Recognition of a DUF2093 domain-containing protein by a minibinder

The target, a DUF2093 domain-containing protein from Pseudomonadota: MLNKLGLSGHGEAKVEYLDGDFRIISPGAYVLCAVTGERIPLEQLSLWSVDRQEAYATPQIALERTFPNAAKKKA

The starting binder, of 82 residues: MRRFLRKAREVARRSLPGSVDVEGLERNAILEREGDVLFVYTKSLDPSKDPNSEIWYLIWIWFDEDTGRYYGDVFNMRRRAQ

Predicted starting complex, target first:
Amino acid sequence: MLNKLGLSGHGEAKVEYLDGDFRIISPGAYVLCAVTGERIPLEQLSLWSVDRQEAYATPQIALERTFPNAAKKKA
Amino acid sequence: MRRFLRKAREVARRSLPGSVDVEGLERNAILEREGDVLFVYTKSLDPSKDPNSEIWYLIWIWFDEDTGRYYGDVFNMRRRAQ
């Protein structure tokens, strides 16, 4: 059942990131990319860090989060 | 490429569960090289969740020419969007 009408049903979901999956803690429509602040719809959420509990929009953006000099220095 | 993969195996051993085939990365991972960075997309089977389930990981390895060292980290991936 969709919880779009819950507390933050149209806003940012609270998600627990797990090894191989993620779990919805609070209902919502998206999470925010930790680097760019872009909204990542839960249905498109495909890249995250368990250790940091963060989601990323692309592999390049995840690289920038970990080591900004690598992304900036030579793409 | 060999030094990138050696570092990738070190990162994987440190950060990924033992079910990941760390020694076979060059055979069964998807590799994308972009300049000084190698992206390694690899998977493991997680029998505690589903016998057919695959857990995907992105390992990235960066060679820093200034220090002469390789750096890396690991991220989790969903196998594909639905």

The site combines a largely nonpolar helical face (target P59, A62, L63, T66 and F67) with an exposed strand (L47, W48 and S49). Target loops place D19, D21, D51 and R52 around the margins. The binder covers this surface with its β-sheet, and its fourth strand forms backbone hydrogen bonds with target S46 and W48.

All structures here are computed, and each effect reflects a model's assessment of the interface, not a measurement. Each variant is ranked against the current lead, which at first is the starting binder.

Round 1. Binder W62→Y in strand 3 and D73→E in strand 4 have a neutral predicted effect and are not kept. Y62 retains the contact with target A70 but loses F67, while E73 preserves the salt bridge to target R52 and the packing on T66. Binder E34 gains a hydrogen bond to target Q60. Both mutations conserve side-chain character, which may explain the tolerance.

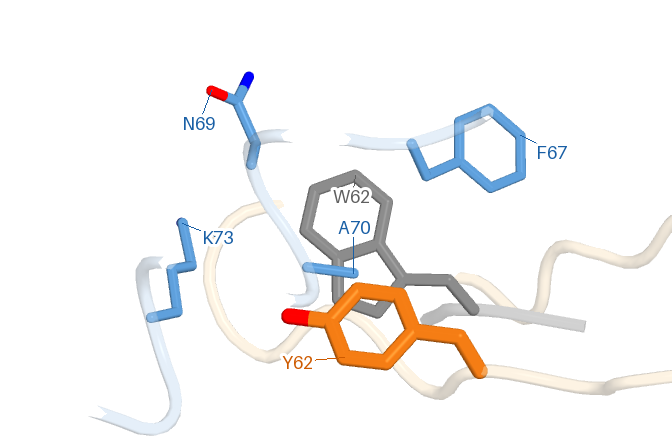
W62→Y beside target F67, N69, A70 and K73, with the old side chain gray, the new one orange and target residues blue. Each close-up shows one of several predicted models, with close polar atoms joined by dashes; the text counts only contacts that most of the models share.

Round 2. For I55→R in strand 3 with N76→I in strand 4, the predicted effect is negative. In the current lead, I55 rests against target G20, and N76 hydrogen-bonds to target D19 and the backbone of W48. The variant cannot be placed reliably on the target, so its contacts offer no explanation, and neither mutation can be singled out.

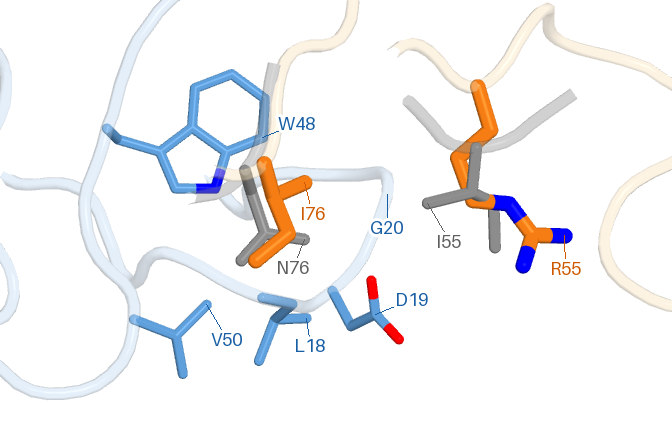
I55→R and N76→I, with target D19, G20 and W48.

Round 3. F75→D, in strand 4, has a negative predicted effect. The phenyl ring ordinarily lies among target S49, Y56 and A62, between strand and helix. The variant's binding mode is uncertain, but a small, charged carboxylate is probably a poor substitute for a ring that packs in this space.

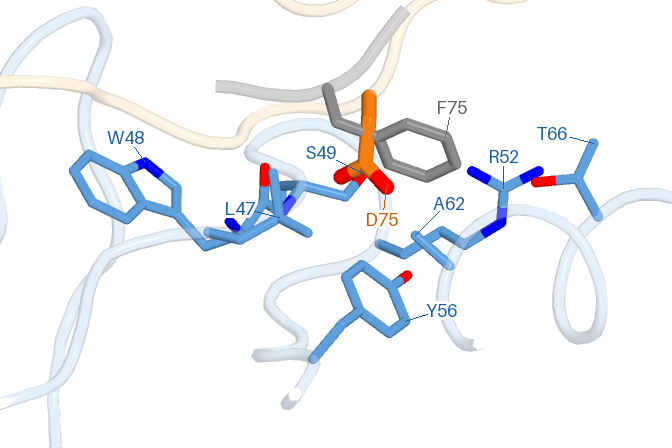
F75→D laid onto the earlier design's pose, with target S49, Y56, A62 and T66.

Round 4. With W60→I in strand 3, the predicted effect is strongly positive, and the variant becomes the current lead. Tryptophan contacts target L63, T66 and F67, whereas isoleucine contacts A62, L63 and F67. Target T66 now hydrogen-bonds to binder D73 and packs against binder F75. The smaller, branched side chain appears to preserve nonpolar contact while letting strand 4 settle against the helix.

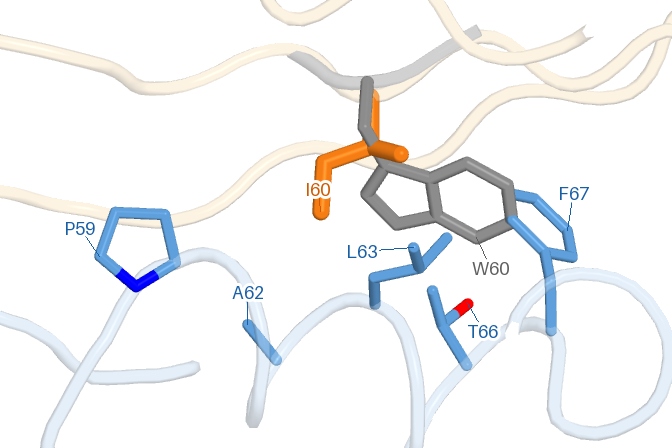
W60→I, with target A62, L63, T66 and F67.

Round 5. F75→Q and N76→V, neighbours in strand 4, together give a negative predicted effect. Q75 keeps target W48 and Y56 and hydrogen-bonds to T66, but gives up the ring's contacts with S49 and A62. V76 maintains the backbone pairing with target W48, yet its side chain cannot hydrogen-bond to D19. Binder D73 also loses its bond to target T66. Either mutation could be responsible.

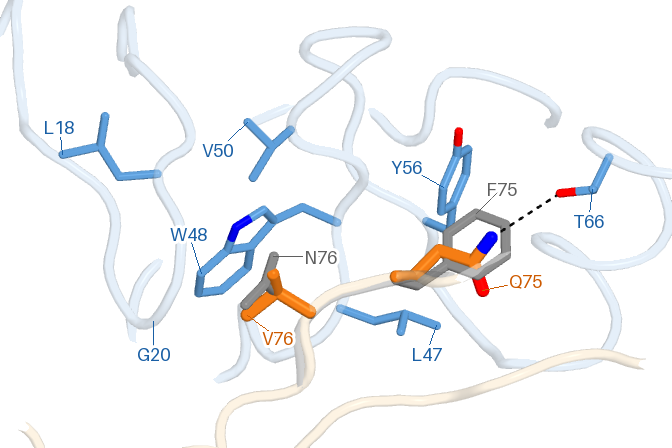
F75→Q and N76→V, with target W48, Y56 and T66.

Round 6. The predicted effect of S15→R in helix 1 with F39→T in strand 2 is positive, and both pass into the current lead. S15 has no persistent partner, while R15 reaches target D51 to form a salt bridge. T39 gives up the phenylalanine's packing on target P59 and L63, and binder N76 shifts a hydrogen bond from target D19 to the G20 backbone. The new charge pair is a plausible source of the gain, though the two mutations are not tested apart.

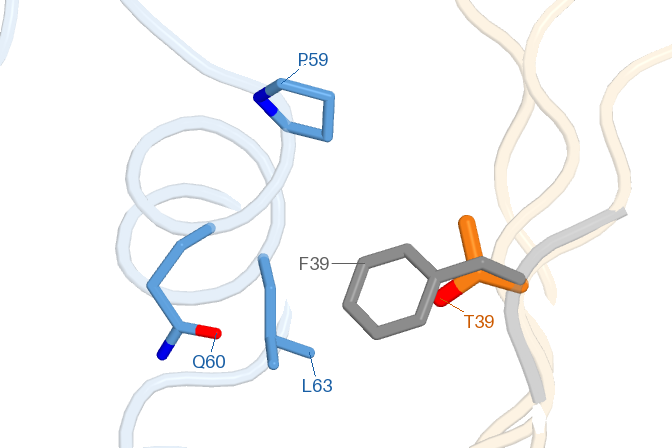
F39→T, with target P59, Q60 and L63.

Round 7. F75→L has a strongly negative predicted effect. Leucine touches target L47, S49 and Y56 but loses W48, A62 and T66. Binder I60 also parts from target A62, and binder D73 no longer hydrogen-bonds to T66. Hydrophobicity alone seems insufficient here, and the ring's reach and flat shape probably help it span strand and helix.

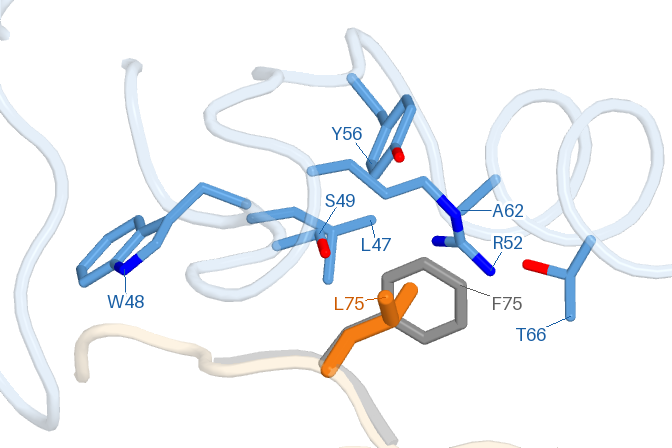
F75→L, with target L47, S49, Y56, A62 and T66.

Round 8. For D73→F, the predicted effect is strongly negative. The ring packs against target R52, T66 and F67, but cannot reproduce the aspartate's salt bridge to R52 or its hydrogen bond to T66. Binder I60 and F75 lose some contact with the helix as well. This part of the target appears to need a polar partner more than added bulk.

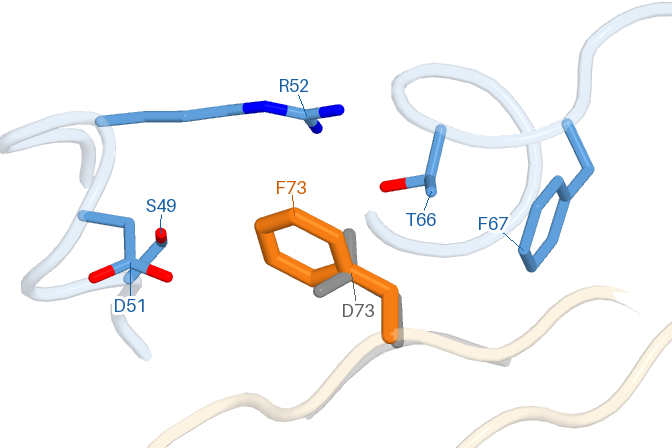
D73→F, with target R52, T66 and F67.

Round 9. Y57→E changes strand 3, and its predicted effect is strongly negative. Tyrosine both lies against target D19 and hydrogen-bonds to it. Glutamate instead brings a negative charge close to that aspartate, so repulsion probably compounds the lost bond. The adjacent binder L58 also loses contact with target L47.

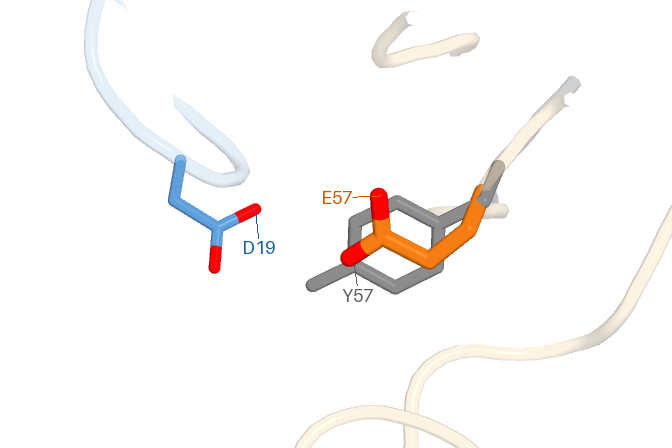
Y57→E, with target D19.

Round 10. Made alone, W62→Y has a neutral predicted effect, and the current lead keeps its tryptophan. Tyrosine still covers target F67 and A70, missing only N69. Either aromatic side chain seems adequate on this stretch of the target's surface.

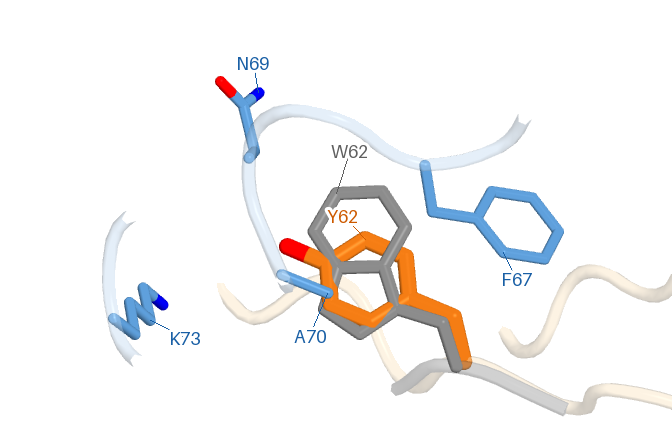
W62→Y, with target F67, N69, A70 and K73.

Round 11. Pairing R15→K in helix 1 with G72→S in strand 4 gives a negative predicted effect. Lysine keeps the positive charge but does not sustain the salt bridge to target D51. Binder position 72 only grazes target F67 as either residue. Arginine's longer reach and broad guanidinium group may matter, although a cost from replacing the glycine cannot be excluded.

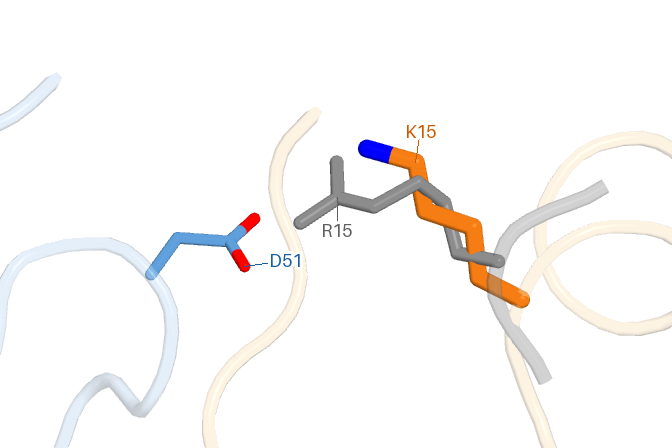
R15→K, with target D51.

Round 12. When R15→N accompanies F75→Y, the predicted effect is strongly negative. N15 loses the link to target D51. Y75 hydrogen-bonds to target T66 and the backbone of A62, but no longer packs against W48 or S49, and binder D73 loses its own bond to T66. With two regions disturbed, this round cannot apportion the loss.

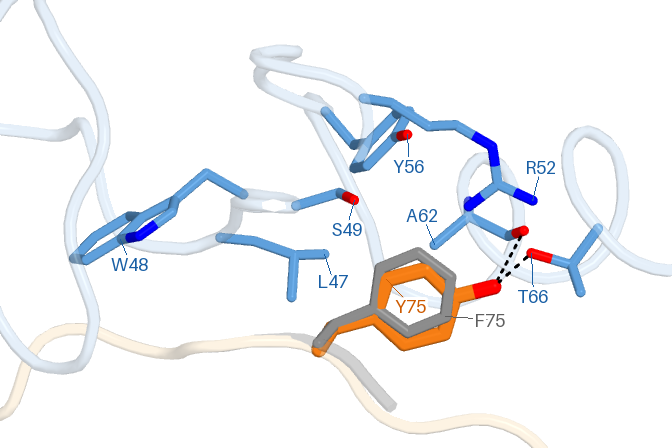
F75→Y, with target W48, S49, Y56, A62 and T66.

Round 13. R78→A, in strand 4, has a negative predicted effect. Alanine retains the backbone pairing with target S46. It loses the arginine's salt bridge to target D21, its hydrogen bond to the G20 backbone and its packing on W48, while binder M77 parts from target L47. The long, charged side chain appears to add support that strand pairing alone does not supply.

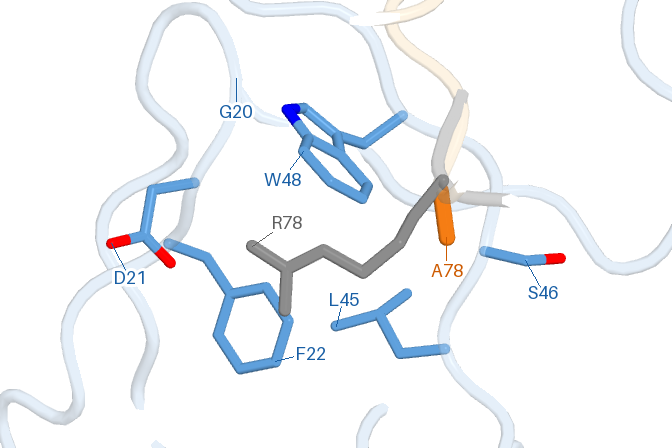
R78→A, with target G20, D21, S46 and W48.

Round 14. The predicted effect of D73→V with M77→H, both in strand 4, is strongly negative. H77 contacts target L47 just as methionine does. V73 stays against target T66 and F67 but forfeits the salt bridge to R52 and the hydrogen bond to T66. The resemblance to round 8 points to the missing carboxylate, though histidine may contribute.

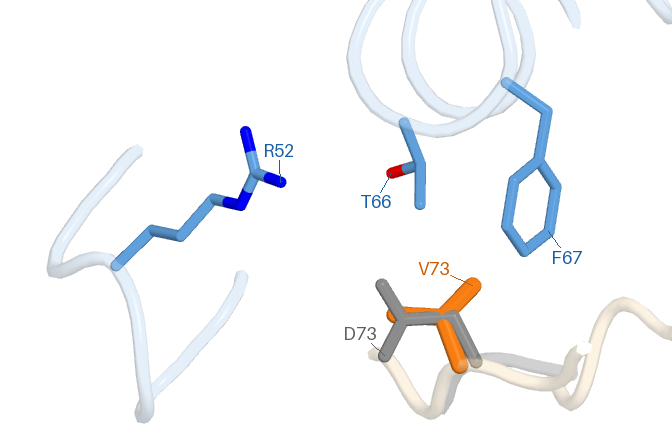
D73→V, with target R52, T66 and F67.

Round 15. V37→M in strand 2 and Y71→V in strand 4 produce a strongly negative predicted effect. In the current lead, V37 meets target L63 and Y71 meets target F67. Lengthening one side chain and shortening the other might spoil the fit to the helix, but the modelled complex is too uncertain to show a cause.

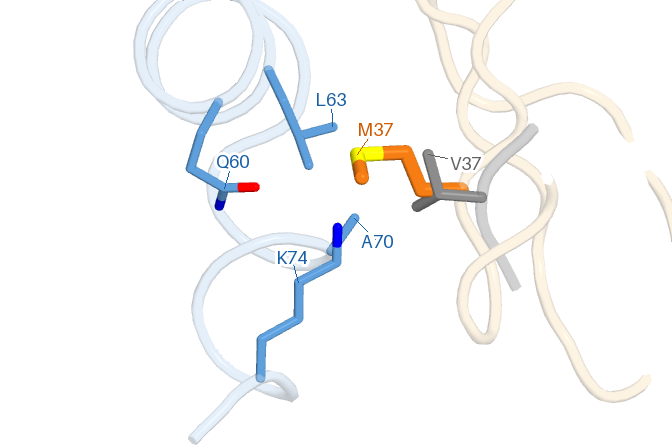
V37→M laid onto the earlier design's pose, with target Q60, L63, A70 and K74.

Round 16. For F75→Y by itself, the predicted effect is strongly negative. The ring keeps most of its packing, and the new residue hydrogen-bonds to target T66 and the A62 backbone. Binder D73, however, loses its bond to T66 and its contact with target F67. The hydroxyl may compete with D73 or crowd a space suited to phenylalanine. This mutation alone suffices for a loss like that of round 12.

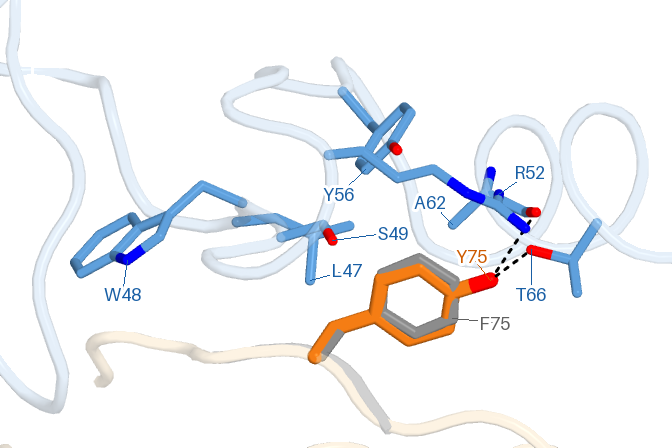
F75→Y, with target R52, Y56, A62 and T66.

Round 17. S53→W, in strand 3, has a positive predicted effect and joins the current lead. Serine makes no lasting contact, and tryptophan only brushes target E43, so direct packing explains little. Binder R78 meanwhile leaves target G20 and D21 to lie against F22 and hydrogen-bond to the backbones of L42 and L45, and binder F75 loses contact with target W48. The benefit may come indirectly from this rearrangement.

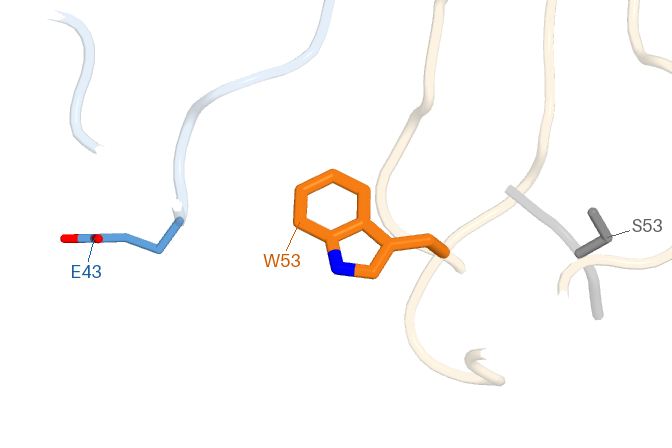
S53→W beside target E43, with the old binder laid onto the new pose.

The highest-ranked design carries S15→R, F39→T, S53→W and W60→I. Their combined predicted effect relative to the start is strongly positive, and the interface is modelled with confidence.

Its sequence: MRRFLRKAREVARRRLPGSVDVEGLERNAILEREGDVLTVYTKSLDPSKDPNWEIWYLIIIWFDEDTGRYYGDVFNMRRRAQ

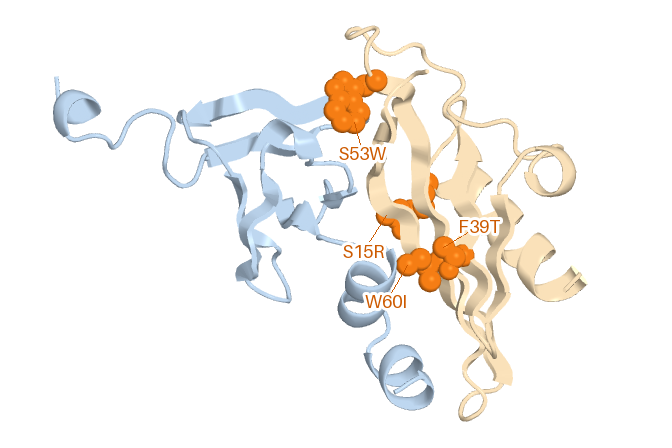
The final complex, with the target pale blue, the binder pale orange and side chains that differ from the start as orange spheres.

The predictions favor a binder that pairs its fourth strand with target S46 and W48 while fitting its sheet closely against the target's helical face. At the centre, they favor a compact isoleucine over tryptophan at binder position 60, and phenylalanine at 75, where aspartate, leucine and tyrosine each do worse. Position 62 accepts either tryptophan or tyrosine. Tryptophan is preferred to serine at 53, perhaps indirectly, and a ring at 39 appears dispensable when arginine occupies 15.

Around this core, the predictions favor matched polar partners. These are a carboxylate at binder 73 for target R52 and T66, tyrosine at 57 for target D19, arginine at 78 for the target's nearby backbone and aromatic rings, and, less certainly, arginine at 15 for target D51. They disfavor an acid facing target D19, a nonpolar residue at binder 73, a shortened side chain at 78, and new hydrogen bonds from position 75 that come at the expense of the existing fit.